# Shaping a minibinder against the putative nuclease YajD

The target is YajD, a putative HNH nuclease from Companilactobacillus.

Target sequence: MFVRRCKHSGCHNLVSGNSPFCSKHMADLSAYEERIAKQRSHIKRHQQEYNATARAANDERKQRDGFYHSIEWKHIRLSVLERDNYVCQYCYRFGIVRPANTVDHIVPGQVAPELIRDTSNLATICRECHRRKTDWEHKFYHTGYKNNNQKIQKDILLKGISELPNFSK

The site consists mostly of loop residues, including N85 to V87 and G95 to N101, alongside the helical L78, E82 and Y92. The binder is a 66-residue miniprotein that faces it with two helices.

Starting sequence: MSKEELLKKYKETKARQLKTAKKPMKQIKEARKKGNIKKAKKLKKEYFEMLETFYKENKKLEKQLQ

In silico complex, binder last:
Amino acid sequence: MFVRRCKHSGCHNLVSGNSPFCSKHMADLSAYEERIAKQRSHIKRHQQEYNATARAANDERKQRDGFYHSIEWKHIRLSVLERDNYVCQYCYRFGIVRPANTVDHIVPGQVAPELIRDTSNLATICRECHRRKTDWEHKFYHTGYKNNNQKIQKDILLKGISELPNFSK
Amino acid sequence: MSKEELLKKYKETKARQLKTAKKPMKQIKEARKKGNIKKAKKLKKEYFEMLETFYKENKKLEKQLQ
Repeated sequence: MFVRRCKHSGCHNLVSGNSPFCSKHMADLSAYEERIAKQRSHIKRHQQEYNATARAANDERKQRDGFYHSIEWKHIRLSVLERDNYVCQYCYRFGIVRPANTVDHIVPGQVAPELIRDTSNLATICRECHRRKTDWEHKFYHTGYKNNNQKIQKDILLKGISELPNFSK
Repeated sequence: MSKEELLKKYKETKARQLKTAKKPMKQIKEARKKGNIKKAKKLKKEYFEMLETFYKENKKLEKQLQ
């Protein structure tokens, strides 16, 4: 059994159970309960807004993951590989013929989800260029772990391979 | 062989590979546009064999340059 002080200002009476007020100050109960309900409503709303934001981000990730397993993606990927003759386009820009069988987004899907199916935003890339491009993207678009608390940068999109650094080195 | 000679050889090898690759790339695209699936498949197999040769050449020179 817990015993606590009556919550009326200046009252020293003790109460037990769930009542915040002694028998002499029960008139305060209605106003107190209304105030606490308001406080709980603000806390619940804030938590609901946070959970909705996190759920929306997770749903977007799940939608992107589902696309990459789809029959549509498999056809798009193959068409890009065939378009590029299985040669890394980031190397080919600099006169290097490098075999590759990976397709990557020029602007990452996390940055521009509307371009995820756009074949003009897709290019064949070798492993070395992909690693260097990913490292560069984390800095430029703020998509990596090391860019603490920064929002993803969506104001400037580099949509052409010719606009990007030389990843073939 | 000196490092300068190795770098020159590597640069010349990449230039030769680029020139050599252009014709097969065009031939595969032409076969696909004409719908000649058997010809495109054969050309693609030969092309991949050529690319594998280029990759091996490049790896050997890159190791010598490290």

All structures and outcomes here are model predictions rather than experimental findings. Each candidate is compared with the parent sequence, the best design up to that point. Mutations are always in the binder, and every residue numbered above 66 belongs to the target.

## 1. N58Y

N58, on binder helix 2, only grazes the target's V97. The candidate ranks far better and becomes the parent sequence. Y58 rests against I96, probably because its large ring reaches a hydrophobic surface that asparagine cannot cover.

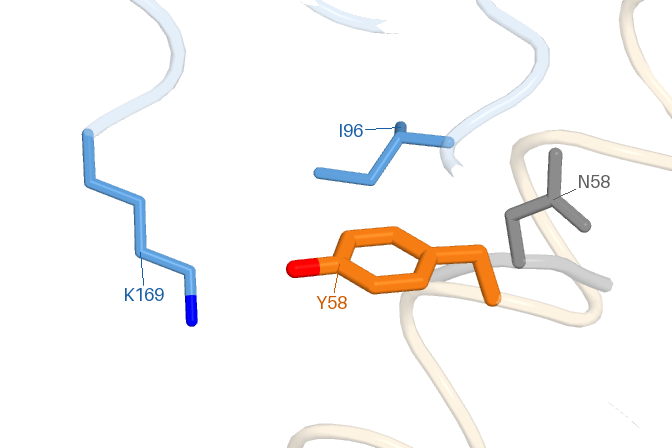
N58Y near I96 and K169, with the old binder overlaid on the new pose, the old side chain gray, the new one orange and target residues blue. In every panel, a dashed line is a polar contact in that particular model; the text counts only contacts that most of the models share.

## 2. A15E

A15, on helix 1, has no lasting contact with the target. The mutation is predicted to be tolerated, with no clear gain, and the parent stays. E15 makes no steady contact either, which likely explains the indifference.

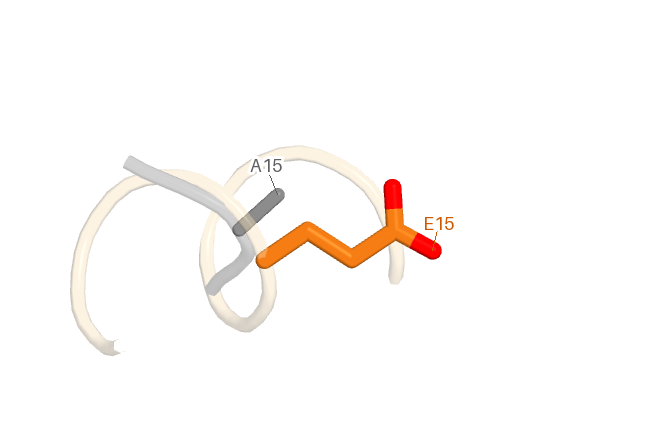
A15E, with no target residue near enough to draw.

## 3. K44A and Y47V

On helix 2, K44 lies against Y86 and hydrogen-bonds to N101. Y47 touches N85 and Y86 and hydrogen-bonds to the N85 backbone. The pair is predicted to weaken binding greatly and is dropped. Neither replacement holds a contact, and the binder shifts. Both seem too short, and neither side chain can hydrogen-bond.

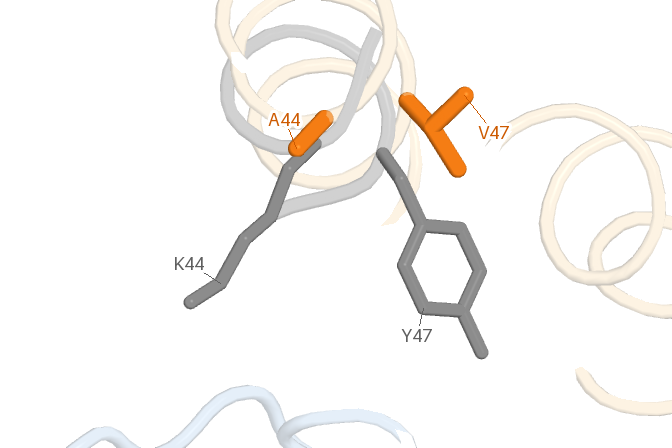
Y47V and K44A, with the old binder overlaid on the new pose and no target residue close enough to show.

## 4. R32E and Y47L

R32, on helix 1, touches L78 and forms a salt bridge with E82, while Y47 bonds to the N85 backbone. This candidate ranks far worse, so the parent stays. E32 loses its contacts, L47 touches N85 without the hydrogen bond, and the pose moves. Either the charge reversal or the lost hydroxyl could be responsible.

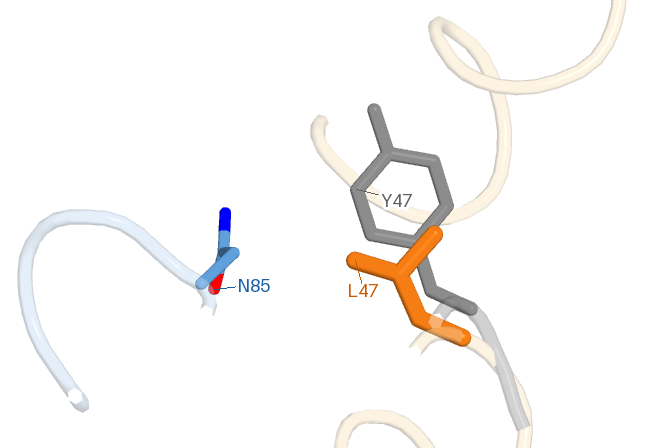
Y47L beside N85, with the old binder overlaid on the new pose.

## 5. Q17E, L18V and Y55F

On helix 1, Q17 hydrogen-bonds to Y92 and touches V97, and L18 brushes N85 and Y92. On helix 2, Y55 lies against I96 and R98 and hydrogen-bonds to R98. By the model, the candidate is far less likely to bind, and it is set aside. It has no reliable placement on the target, so contacts cannot explain the result, though the missing Y55 hydroxyl is one suspect.

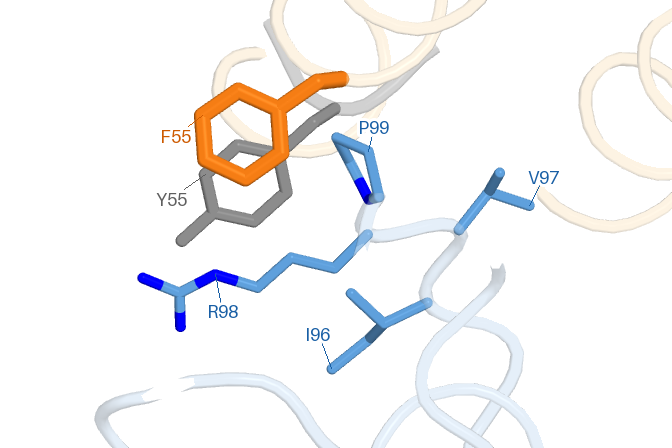
Y55F overlaid on the parent's pose, near I96, V97, R98 and P99.

## 6. L51A

L51, on helix 2, nestles against Y86, V87 and P99. Alanine is predicted to be severely damaging, and leucine stays. The model cannot place this binder with confidence. A lone methyl group probably leaves a gap in the hydrophobic center of the interface.

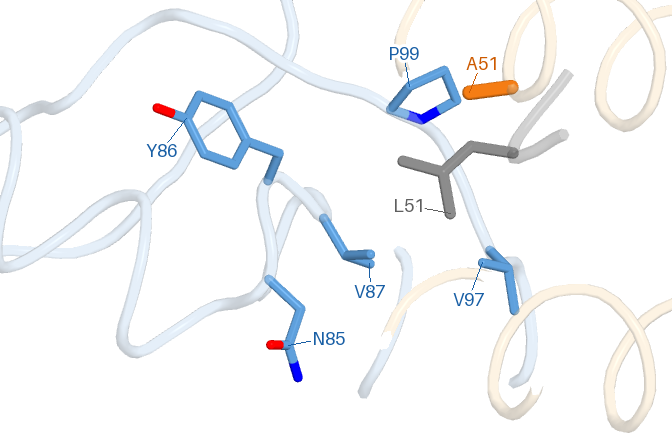
L51A among N85, Y86, V87, V97 and P99.

## 7. F48Y

F48, on helix 2, contacts Y86, P99, A100 and N101. The mutation ranks worse and is not kept. Y48 gains a hydrogen bond to the A100 backbone but loses N101, while the binder's F54 and Y55 lose V97 and I96, respectively. Accommodating the hydroxyl may cost more in packing than the new bond repays.

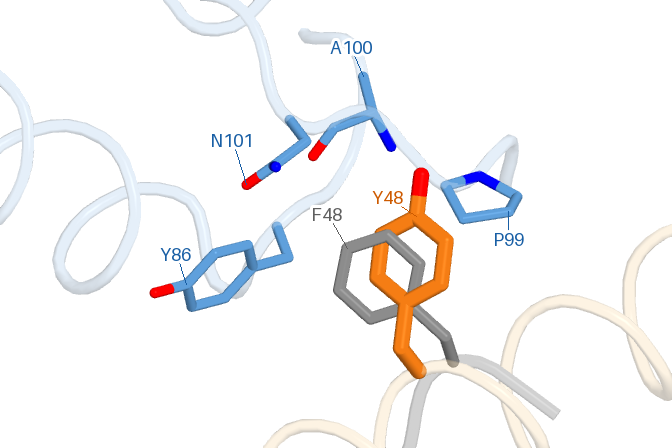
F48Y beside Y86, P99, A100 and N101.

## 8. K29E and Y47Q

K29, on helix 1, touches E82, and Y47 bonds to the N85 backbone while leaning on N85 and Y86. The ranking hardly moves, and the parent stays. E29 puts like charge near E82 without an evident net penalty. Q47 gives up the ring's packing but keeps the backbone hydrogen bond, suggesting that this bond matters more than the ring.

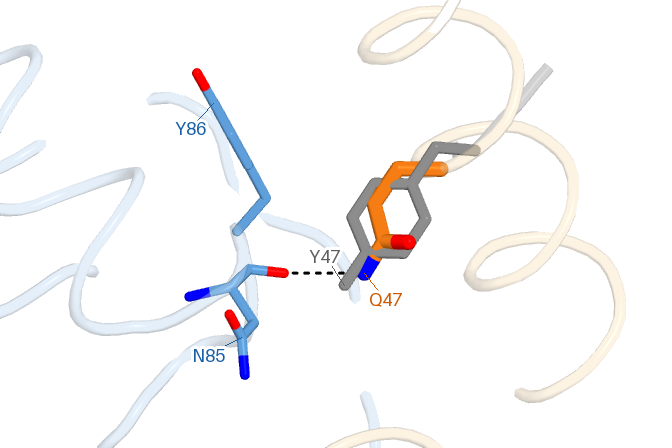
Y47Q next to N85 and Y86.

## 9. L51Y

The parent's L51 sits against Y86, V87 and P99. Tyrosine is predicted to diminish binding sharply and is rejected. No trustworthy pose emerges. Taken with L51A, this suggests a snug space that alanine underfills and a bulky, polar-tipped ring overcrowds.

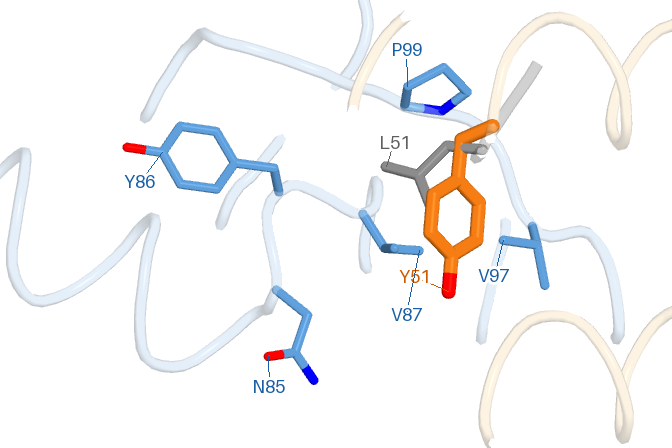
L51Y among N85, Y86, V87, V97 and P99.

## 10. A21I, M25V and K29R

Along helix 1, A21 just reaches N85, M25 contacts E82, N85 and Y86, and K29 touches E82. Together the mutations are predicted to strengthen binding, and all three enter the parent sequence. I21 now packs against N85, V25 retains E82 and N85, and R29 still meets E82. The branched side chains may fit this surface more closely, but no mutation is isolated here.

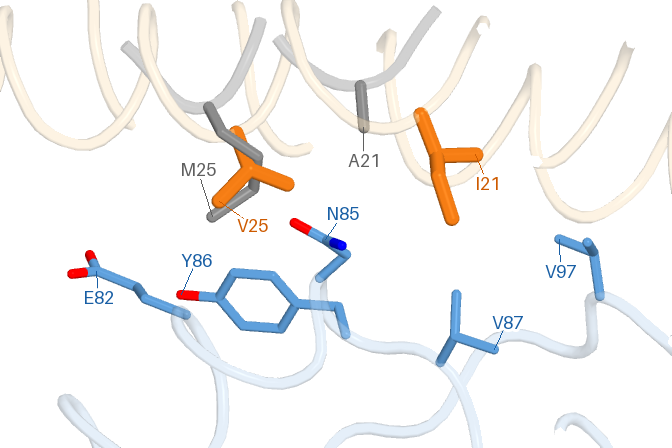
M25V and A21I facing E82, N85, Y86, V87 and V97.

## 11. V25I, R29K and F54E

V25 touches E82 and N85, R29 touches E82, and F54, on helix 2, covers V97. The candidate ranks far worse and is discarded. K29 keeps E82, I25 keeps only N85, and E54 has no stable contact. Trading a ring for a charge beside hydrophobic V97 is a plausible cause, though the larger I25 may contribute.

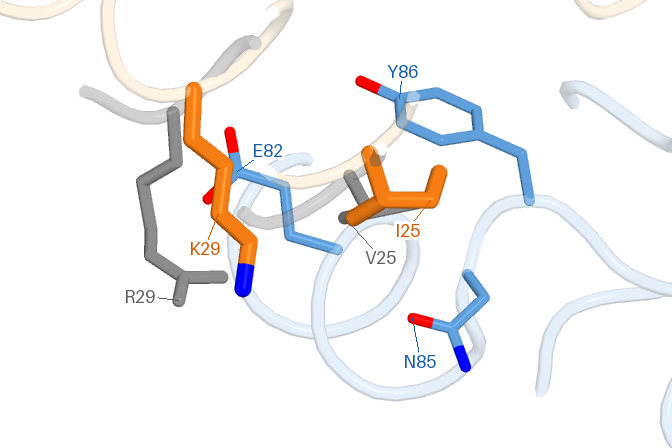
V25I and R29K near E82, N85 and Y86.

## 12. R29K

R29 lies against E82. The reversion leaves predicted binding about the same, and the parent keeps arginine. K29 makes the same contact. This suggests that positions 21 and 25 account for the gain in candidate 10, and that V25I, F54E or both account for the loss in candidate 11.

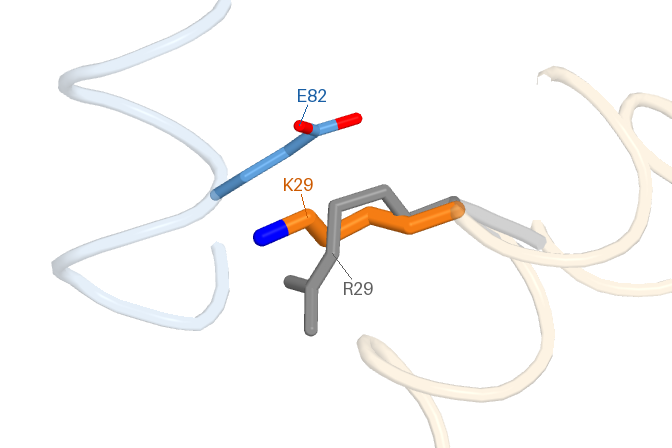
R29K beside E82.

## 13. Y47E and L51M

Y47 bonds to the N85 backbone and touches N85 and Y86, while L51 contacts V87 and P99. The model finds this candidate much less likely to bind, so the parent stands. E47 only skims N85 and Y86, and M51 trades V87 for Y86 and V97. Unlike glutamine, charged glutamate cannot donate a hydrogen bond, which may explain the loss, although methionine could share the blame.

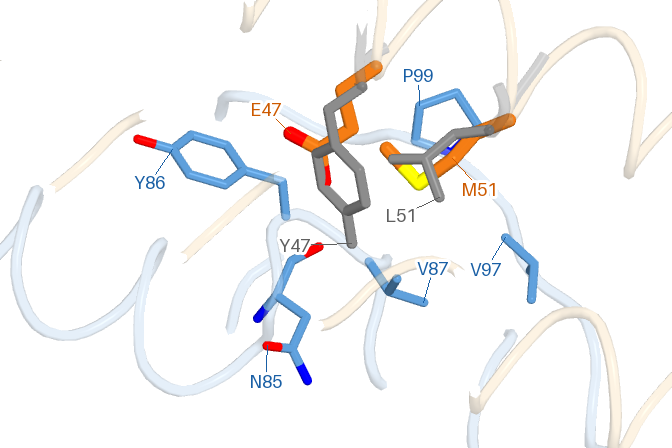
L51M and Y47E near N85, Y86, V87, V97 and P99.

## 14. L18M, F48D and Y55E

L18 touches Y92, F48 lies against Y86, P99 and A100, and Y55 contacts I96 and hydrogen-bonds to R98. The combination is predicted to be very damaging and is dropped. M18 extends to G95 and V97, but D48 loses its contacts and E55 touches only P99, forming no salt bridge with R98. Replacing both rings with acids likely strips away too much packing.

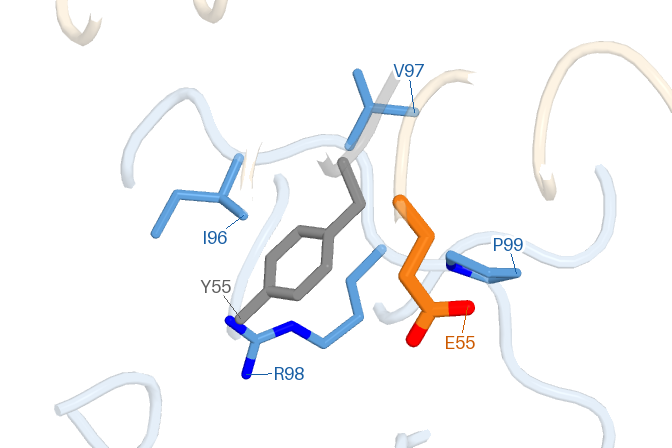
Y55E near I96, V97, R98 and P99.

## 15. K14F and F54Y

K14, on helix 1, touches G95 and hydrogen-bonds to the F94 backbone, and F54 covers V97. The pair is predicted to boost binding and gives a new parent sequence. F14 gives up the hydrogen bond but spreads over Y92, G95 and V97, while Y54 keeps V97. Broader nonpolar contact is a likely reason, though neither mutation is tested alone.

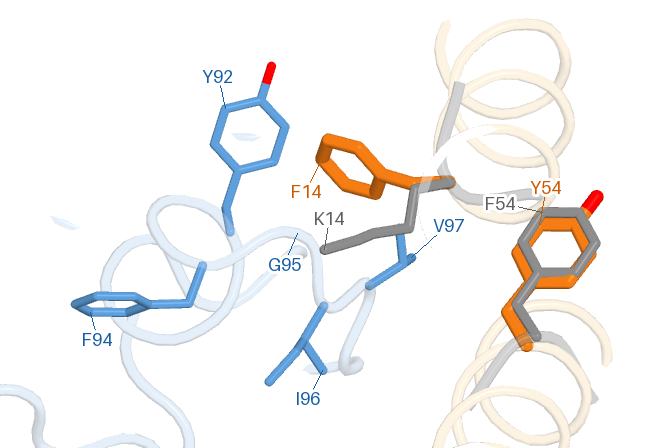
K14F and F54Y near Y92, F94, G95, I96 and V97.

## 16. F14E, K44F and Y55L

F14 covers Y92, G95 and V97. K44 touches Y86 and bonds to N101, and Y55 touches I96 and bonds to R98. This candidate ranks worse and is not retained. E14 reaches only G95, F44 only Y86 and L55 only R98. Lost packing and lost hydrogen bonds may both contribute.

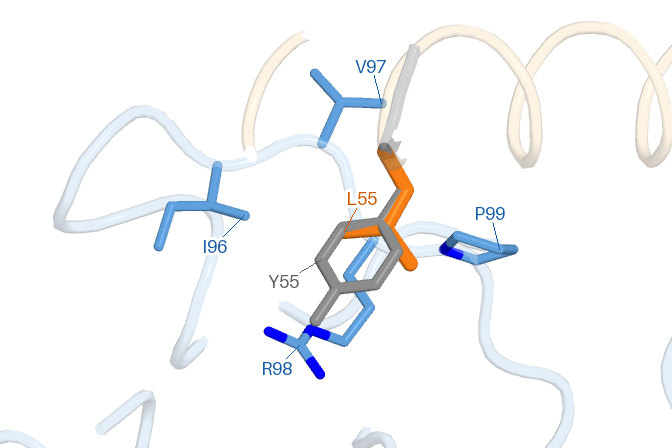
Y55L near I96, V97, R98 and P99, with the old binder overlaid on the new pose.

## 17. S2T, L6I and K60A

S2 in the opening loop, L6 on helix 1 and K60 on helix 2 have no persistent target contacts. The mutations are predicted to be neutral, and the parent is unchanged. The new residues also stay clear of the target, which probably explains the result.

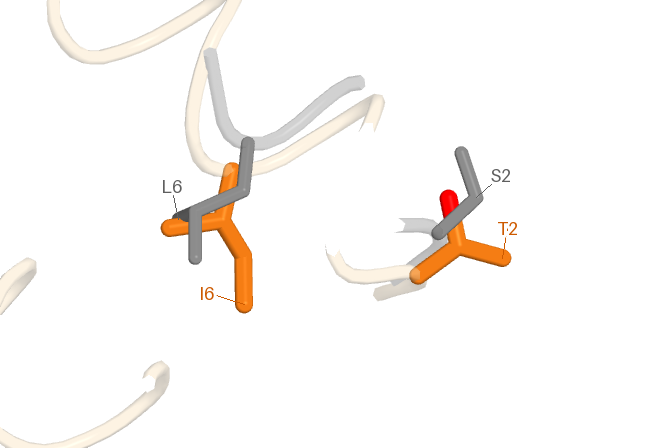
S2T and L6I, with no target residue in drawing range.

## 18. Q17T, Y55F and Y58W

Q17 touches V97, Y55 contacts I96 and R98 and hydrogen-bonds to the latter, and Y58 rests on I96. Binding is predicted to weaken greatly, so the parent stays. All three replacements keep their packing partners, but the bond to R98 disappears and the binder's Y54 loses V97. The missing hydroxyl or tryptophan's bulk could be the cause.

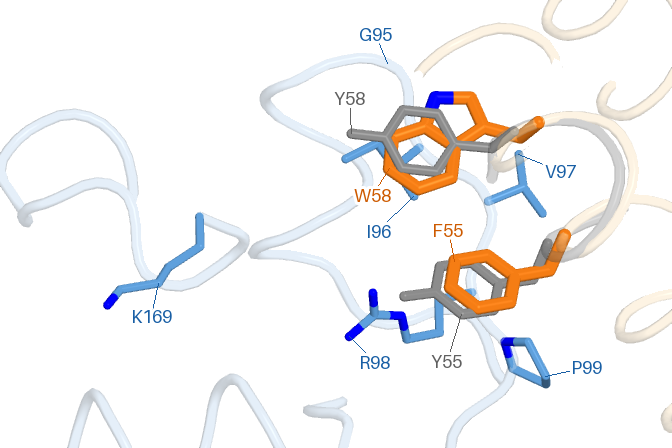
Y55F and Y58W near G95, I96, V97, R98, P99 and K169.

## The final design

Candidate 15 is the best overall, carrying K14F, A21I, M25V, K29R, F54Y and N58Y. It ranks far better than the start, and its interface is predicted with confidence.

Final sequence: MSKEELLKKYKETFARQLKTIKKPVKQIREARKKGNIKKAKKLKKEYFEMLETYYKEYKKLEKQLQ

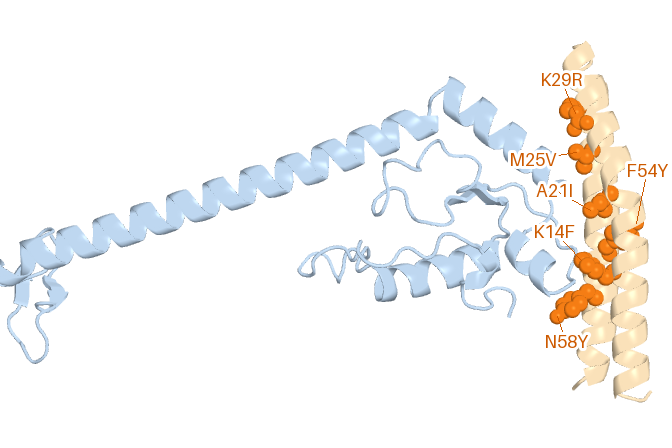
The final complex, with the target pale blue, the binder pale orange and side chains that differ from the start as orange spheres.

## What this target wants from a binder

The predictions favor a hydrophobic center on helix 2, with leucine at 51 against the target's V87 and P99, and phenylalanine at 48 against Y86 and P99 to N101. They also favor rings over the target's Y92 and G95 to R98: tyrosine at 58 has the clearest support, joined by F14, Y54 and Y55. On helix 1, branched I21 and V25 suit the surface around N85.

Among polar contacts, the predictions favor a hydrogen-bond donor at 47 for the N85 backbone, either tyrosine or apparently glutamine. They also support keeping R32 at E82, K44 at N101 and the Y55 hydroxyl at R98, although these are only changed in combinations. Position 29 accepts lysine or arginine, and the mutations tried at 2, 6, 15 and 60 make little difference.

The predictions argue against a much smaller or larger residue at 51 and an added hydroxyl at 48. With less certainty about any single position, they also disfavor acids at 14, 32, 47, 48, 54 and 55.